The most distinctive residue at this site is a loop histidine, on which the target, phosphocarrier protein HPr, carries its phosphoryl group. Nearby helices present two arginines and several hydrophobic side chains.

Target sequence: MVERRVTVGWAEGLHARPAAVFVRAATSTGVPVTLAKADGNRVNAASMLAVLSLGVRGGDEVVLTCDTADAEVVLDRLARMVAEGLDELPETV

Starting 67-residue minibinder: SNNEVLMSAADFKEFVRRADERGLDQFRELAEPYEEEEDEDEMIDVYDIFEAEGLVDEFYDFLDEAF

The two are predicted to dock like this:
């Protein structure tokens, strides 16, 4: 299990539009990823409604979790996207 | 800059249920072909559904309001 803690960079938080971008990115990884607010319940990062239900605001800290073989690469890309408020997954470095 | 919005069939059914509770009849009709989807985990690009009817802004507004 790999975790990444990251501060949400979208000023509006995980509103419908940033949430759609994030869910699409998480789905595109092809592996199960979970999202939680700090000390909150974990949800499937590929579930649009579950992600919206967290009520994540800009500047909140969230935790991304993944258990797969490529988990570090997957989570580094997603965490950077969240931290910088990107429109798409950044390239692997 | 992909406009794609992905929901599982299960999420789309719940989205429609809440829209129906609020009287958004046009959303229910658009989702009716998907109500019988047996694979609840199948991912649906719902953006295309709403974009074809010119309802994208209403779709996002409802998501922000109801969820």
């Amino acid at each position: 299990m790999v975790e990444r803690r990251v501060t949400v960079g979208w000023a509006e938080g995980l509103h419908a539009r940033p949430a759609a971008v994030f869910v699409r990115a998480a789905t595109s990884t092809g592996v199960p990823v979970t999202l939680a607010k700090a000390d909150g319940n974990r949800v499937n990062a590929a579930s649009m409604l579950a992600v919206l239900s967290l009520g994540v605001r800009g500047g909140d800290e969230v935790v991304l979790t993944c258990d797969t073989a490529d988990a570090e690469v997957v989570l580094d890309r997603l965490a950077r996207m969240v931290a910088e408020g990107l429109d798409e997954l950044p390239e692997t470095v | 800059s992909n406009n794609e919005v992905l929901m599982s069939a299960a999420d789309f059914k719940e989205f429609v249920r809440r829209a129906d509770e609020r009287g958004l009849d046009q959303f229910r009709e658009l989702a009716e072909p998907y109500e019988e989807e047996e694979d609840e985990d199948e991912m649906i690009d719902v953006y295309d559904i709403f974009e074809a009817e010119g309802l994208v802004d209403e779709f996002y507004d409802f998501l922000d309001e109801a969820f």

Every structure and effect on binding described here is computed rather than measured. Each candidate applies its swaps to the parent, the best design so far. Target residues are marked HPr, and all others belong to the binder.

## Candidate 1

Asp45→Asn + Tyr60→Leu + Leu63→Ile is far inferior to the starting design by the score. In helix 4, Tyr60 lies against HPr Ala16 and Arg17, and Leu63 meets the same alanine, while Asp45 has no lasting contact. The variant yields no reliable pose, so the cause stays open.

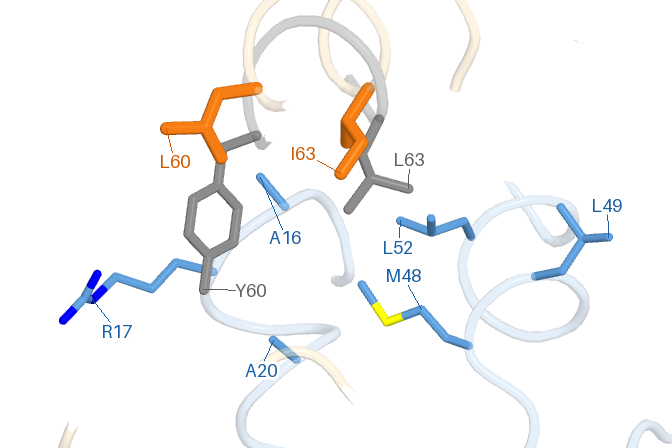
Leu63→Ile and Tyr60→Leu near HPr Ala16, Arg17 and Leu52, with old side chains gray, new ones orange and target residues blue. Throughout, dashed lines are the polar contacts of just the one model drawn; the discussion ignores those that don't recur across predictions.

## Candidate 2

Glu4→Ala + Leu6→Val + Asp11→Val also scores as far inferior, and cannot be placed with confidence. In the parent, Glu4 and Leu6 contact HPr Arg24, while Asp11 in helix 1 hydrogen-bonds to HPr Ser47 and the HPr Met48 backbone. Valine's side chain cannot make those bonds, which may be part of the cost.

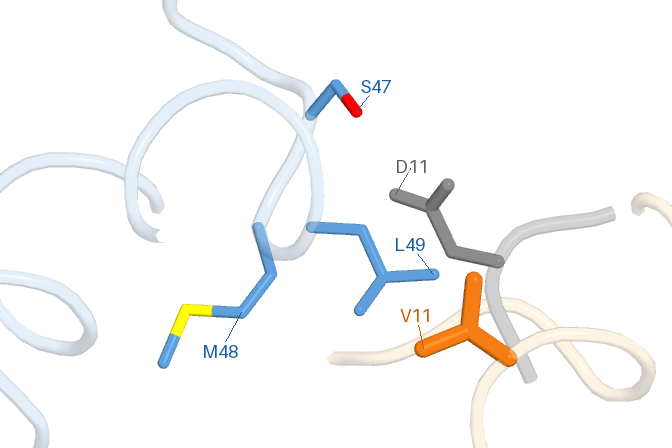
Asp11→Val beside HPr Ser47, Met48 and Leu49.

## Candidate 3

Phe15→Leu + Glu35→Tyr is superior by the score and becomes the parent. Leu15 in helix 1 settles against HPr Leu49, which phenylalanine only grazes, although Asp11 loses its bond to the HPr Met48 backbone. Position 35 in helix 2 has no steady contact either way, so leucine is the likelier contributor, but neither swap is tested alone.

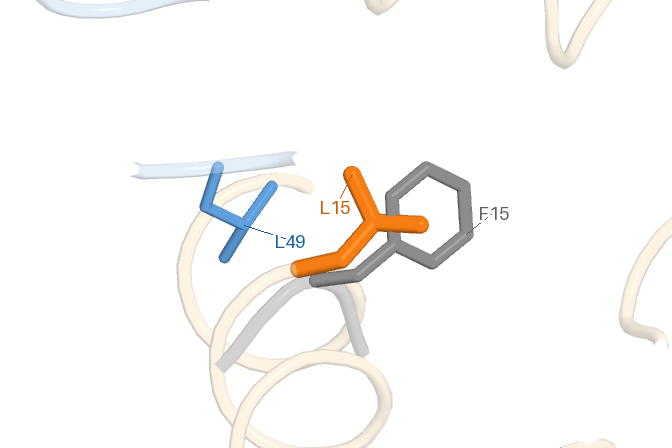
Phe15→Leu next to HPr Leu49.

## Candidate 4

By the score, Met7→Ile + Met43→Asp + Tyr60→Arg is far inferior, and no dependable pose emerges. The parent's Met7 rests on HPr Met48, and Met43 brushes HPr Thr27 and Ala46. Arginine at 60 would put a positive charge beside HPr Arg17, a plausible source of repulsion.

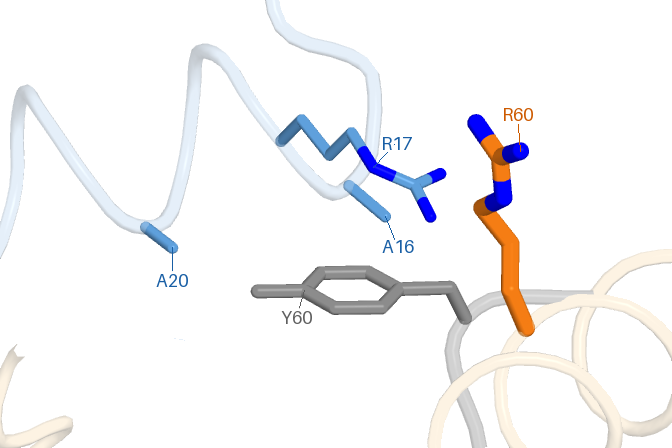
Tyr60→Arg overlaid on the parent's pose, near HPr Ala16, Arg17 and Ala20.

## Candidate 5

Asp11→Glu + Tyr60→His + Leu63→Met comes out far inferior by the score. Glutamate keeps the charge but may be too long for the bond to HPr Ser47, and both residues covering HPr Ala16 change with it. Without a trustworthy pose, these remain guesses.

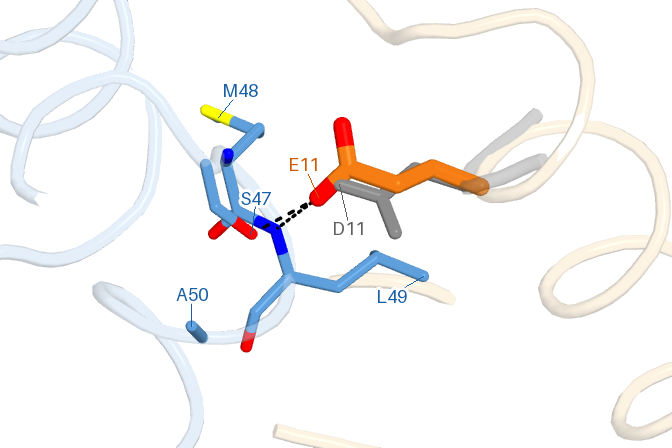
Asp11→Glu beside HPr Ser47, Met48 and Leu49.

## Candidate 6

With Met7→Leu + Asp11→Ile + Leu15→Tyr, the score is again far inferior and the placement uncertain. All three positions face HPr Met48 or Leu49 in the parent. Isoleucine cannot keep aspartate's hydrogen bond, and tyrosine may crowd the patch.

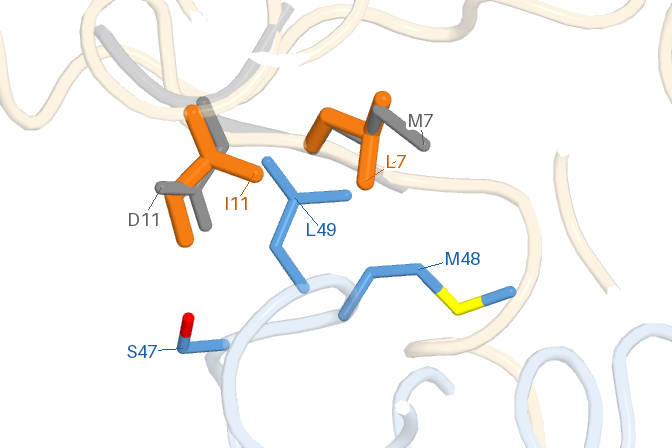
Asp11→Ile and Met7→Leu overlaid on the parent's pose, by HPr Ser47, Met48 and Leu49.

## Candidate 7

Asn2→Tyr + Glu14→Met + Asp64→Met is far inferior by the score. Tyr2 keeps the backbone bond to HPr Arg24, and Met14 still meets HPr Leu49. The likelier damage is in helix 4, where Met64 gives up hydrogen bonds to HPr His15 and the HPr Ala16 backbone, and Leu63 leaves that alanine.

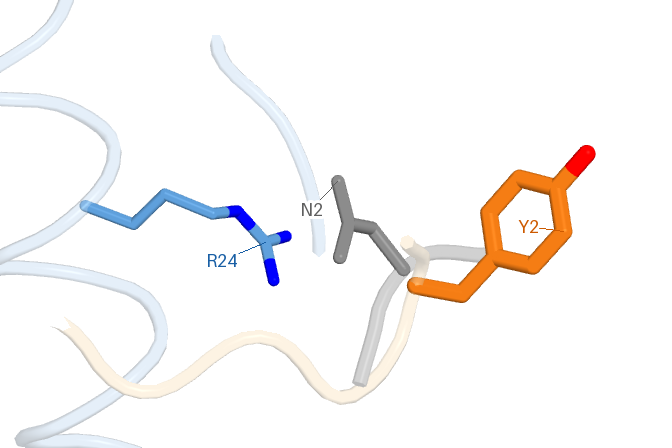
Asn2→Tyr next to HPr Arg24.

## Candidate 8

Val5→Ile + Met7→Ile + Tyr60→Leu scores as superior, and all three swaps carry forward. Each keeps its partners: HPr Ala20 for Ile5, HPr Met48 for Ile7, and HPr Ala16 and Arg17 for Leu60.

The gains lie elsewhere. Asp11 picks up bonds to the backbone of HPr Met48 and Leu49, and Asp57 gains a salt bridge to HPr Arg17, though Leu15 loses its packing. The new shapes may seat the polar groups better. Leu60 and Ile7 also appear in candidates 1 and 4 respectively, so a poor combination need not condemn each member.

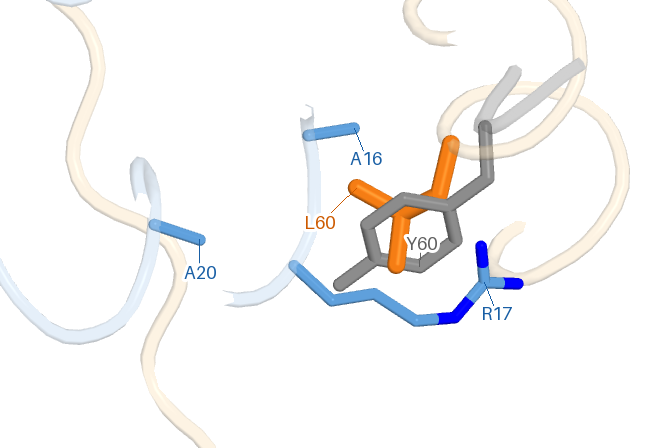
Tyr60→Leu near HPr Ala16, Arg17 and Ala20.

## Candidate 9

Against this new parent, Ile5→Val + Leu6→Phe + Leu60→Tyr is far inferior by the score. Position 6 in strand 1 leaves HPr Arg24 and Thr27, and position 5 moves to HPr Met48, suggesting a displaced strand. Tyr60 keeps leucine's partners, but Asp11 loses both bonds to the target backbone and Asp61 its salt bridge to HPr Arg17.

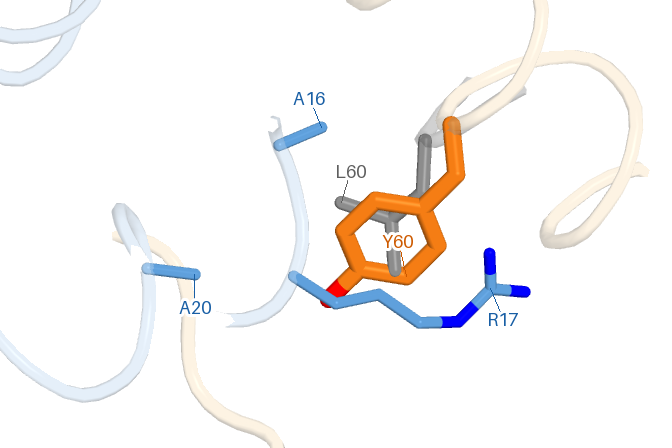
Leu60→Tyr near HPr Ala16, Arg17 and Ala20.

## Candidate 10

Leu6→Phe + Leu60→Trp likewise earns a far inferior score. Tryptophan extends its reach to HPr Ala20, yet Asp57 and Asp61 both lose their salt bridges to HPr Arg17, and Phe6 no longer meets HPr Thr27. Extra bulk seems to come at the expense of charge pairing.

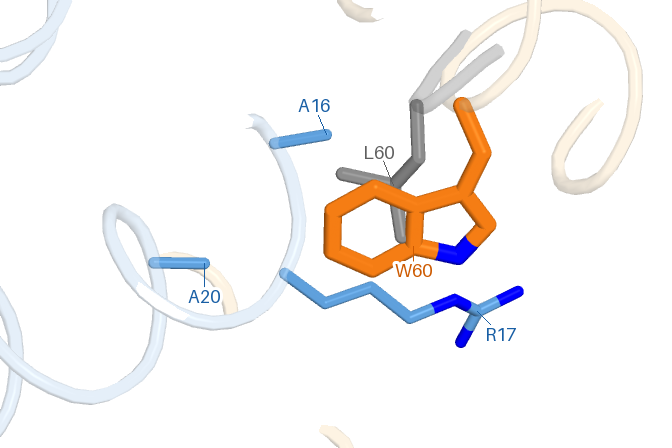
Leu60→Trp with HPr Ala16, Arg17 and Ala20.

## Candidate 11

Asn2→Trp + Asp61→Trp is inferior by the score. In the N-terminal loop, position 2 trades hydrogen bonds with HPr Arg24 and Glu88 for packing against HPr Arg17, Ala20 and Val21. Trp61 forfeits a salt bridge and finds no steady partner. The added packing apparently does not repay the polar losses.

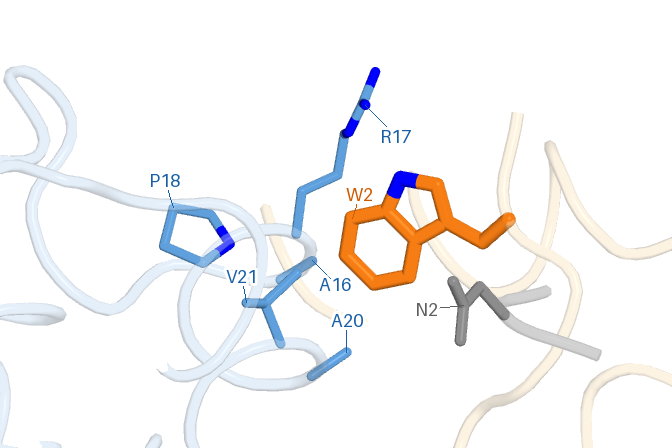
Asn2→Trp near HPr Arg17, Ala20 and Val21, with the parent overlaid on the new pose.

## Candidate 12

The score puts Asn3→His + Leu63→Phe as far inferior, with no reliable pose. Asn3 only skims HPr Arg24, whereas Leu63 sits against HPr Ala16 and Leu52. A rigid ring may be too large for that space.

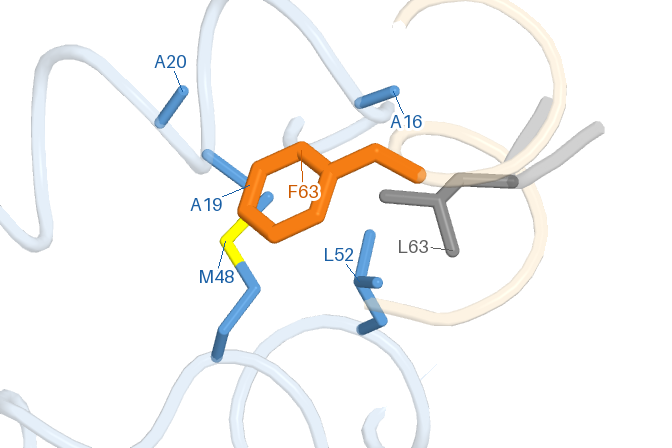
Leu63→Phe overlaid on the parent's pose, near HPr Ala16, Met48 and Leu52.

## Candidate 13

Asn2→Asp + Asp11→Asn + Phe67→Ile is far inferior by the score, and its placement is unresolved. Each swap could hurt: Asp2 brings a like charge toward HPr Glu88, Asn11 removes a charge well suited to backbone NH groups, and Ile67 shrinks the terminal residue covering HPr Leu49, Leu52 and Ser53.

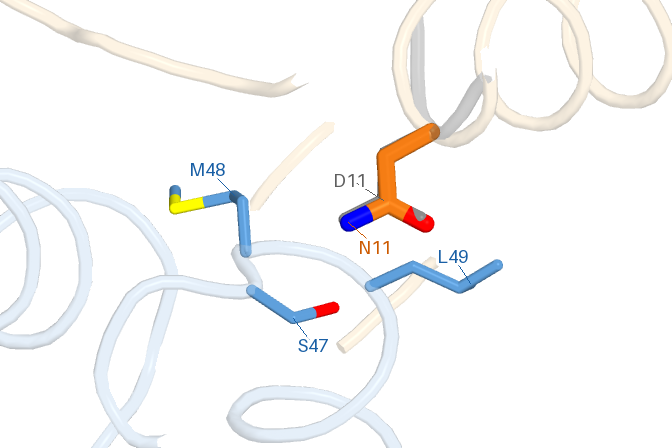
Asp11→Asn overlaid on the parent's pose, beside HPr Ser47, Met48 and Leu49.

## Candidate 14

For Glu4→Lys + Arg18→Lys, the score is far inferior. Position 4 loses its backbone bond to HPr Arg24, perhaps because the two positive side chains repel. Position 18 gives up only a faint touch on HPr Leu49. Elsewhere, Asp11 loses its bonds to the target backbone and Asp64 its salt bridge to HPr Arg17.

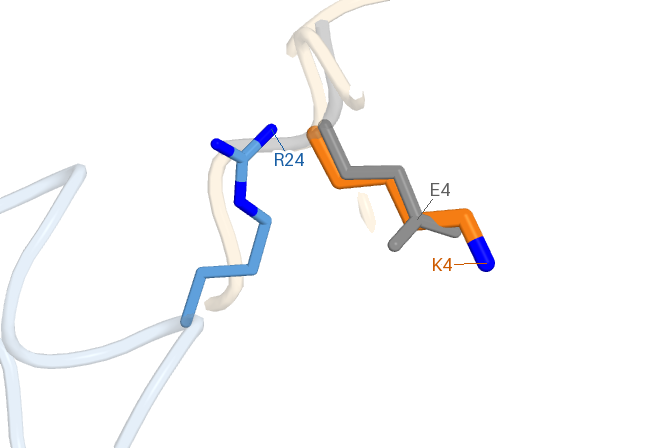
Glu4→Lys next to HPr Arg24.

## Candidate 15

Gln26→Arg + Met43→Ile + Leu60→Tyr proves inferior by the score. Position 26 stays off the interface, while Ile43 in strand 2 drops methionine's contact with HPr Thr27. Tyr60 retains its partners, but Asn2, Ile5 and Asp11 each lose a contact, hinting at altered seating.

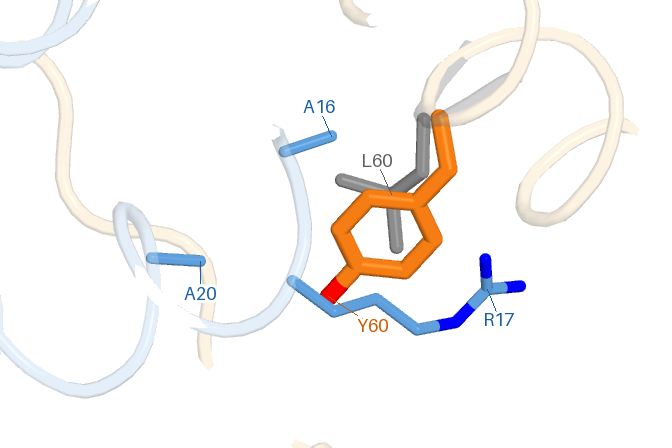
Leu60→Tyr beside HPr Ala16, Arg17 and Ala20.

## Candidate 16

Asn3→Tyr + Asp11→Lys scores as far inferior. Lysine still leans on HPr Leu49 but makes none of aspartate's hydrogen bonds, as expected when a donor replaces an acceptor. Tyr3 finds HPr Val21, while Glu4 and Leu6 let go of HPr Arg24.

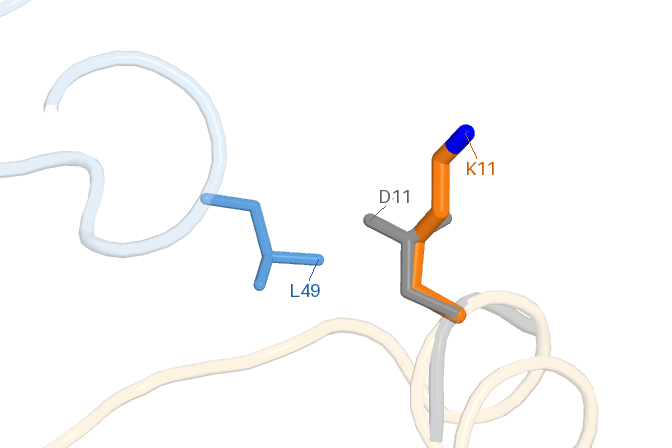
Asp11→Lys by HPr Leu49, with the parent overlaid on the new pose.

## Candidate 17

By the score, Leu6→Phe + Ala52→Asp + Leu63→Ile is far inferior. Ile63 keeps leucine's partners, and position 52 in helix 3 has no steady target contact. Phe6 merely grazes HPr Val23, and Asn2 and Glu4 lose their backbone bonds to HPr Arg24. Every candidate carrying Phe6 fares poorly, though none isolates it.

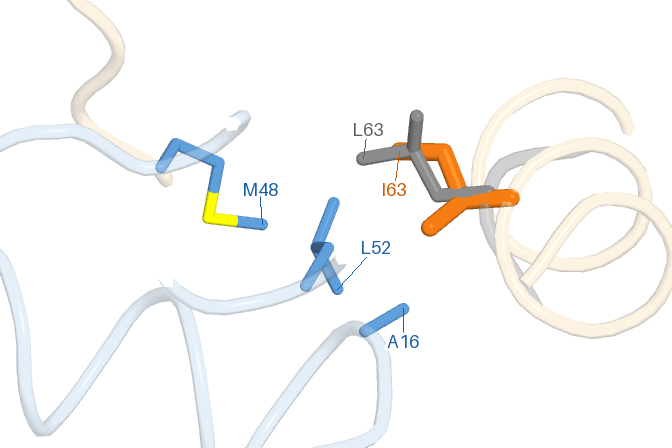
Leu63→Ile near HPr Ala16, Met48 and Leu52.

## Candidate 18

Leu60→Met + Asp61→Glu is about level by the score, so the parent stays. Flexible methionine covers the same HPr Ala16 and Arg17. The salt bridges from positions 57, 61 and 64 all disappear, so the contacts do not explain the tie, and those bridges may be less essential than they look.

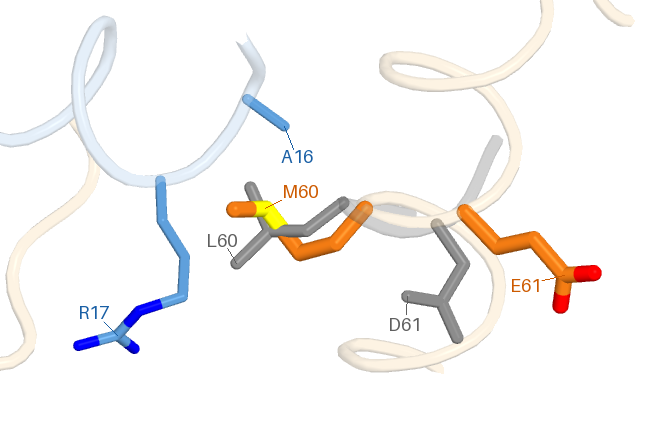
Leu60→Met and Asp61→Glu beside HPr Ala16 and Arg17.

## What HPr wants from a binder

The best design is candidate 8, which carries Val5→Ile + Met7→Ile + Phe15→Leu + Glu35→Tyr + Tyr60→Leu. It is far superior to the start by the score, and its interface is confidently predicted.

Final sequence: SNNEILISAADFKELVRRADERGLDQFRELAEPYYEEEDEDEMIDVYDIFEAEGLVDEFLDFLDEAF

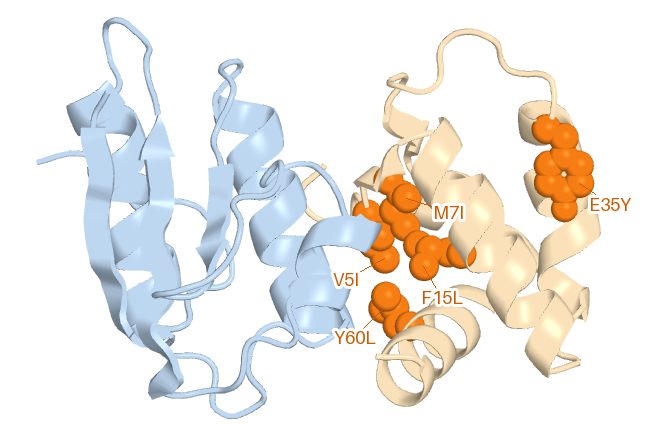
The final complex, with HPr pale blue, the binder pale orange and side chains that differ from the start as orange spheres.

The predictions favor aspartate at 11, bonded to HPr Ser47 and the backbone of HPr Met48 and Leu49. Every candidate replacing it is far inferior, though always with other swaps present.

They also favor medium-sized aliphatic side chains: Ile5 on HPr Ala20, Leu6 on HPr Arg24 and Thr27, Ile7 on HPr Met48, and Leu60 (or possibly methionine) with Leu63 over HPr Ala16. Met43 adds packing at HPr Thr27, and Glu14 and Phe67 at HPr Leu49.

The preferred model keeps the backbones of Asn2 and Glu4 bonded to HPr Arg24, and Asp64 bonded to the HPr Ala16 backbone. Aspartates at 57, 61 and 64 pair with HPr Arg17, although the need for those bridges is uncertain. Within the combinations tried, the predictions disfavor aromatic rings at 6, 60 and 63, and positive charges facing either target arginine.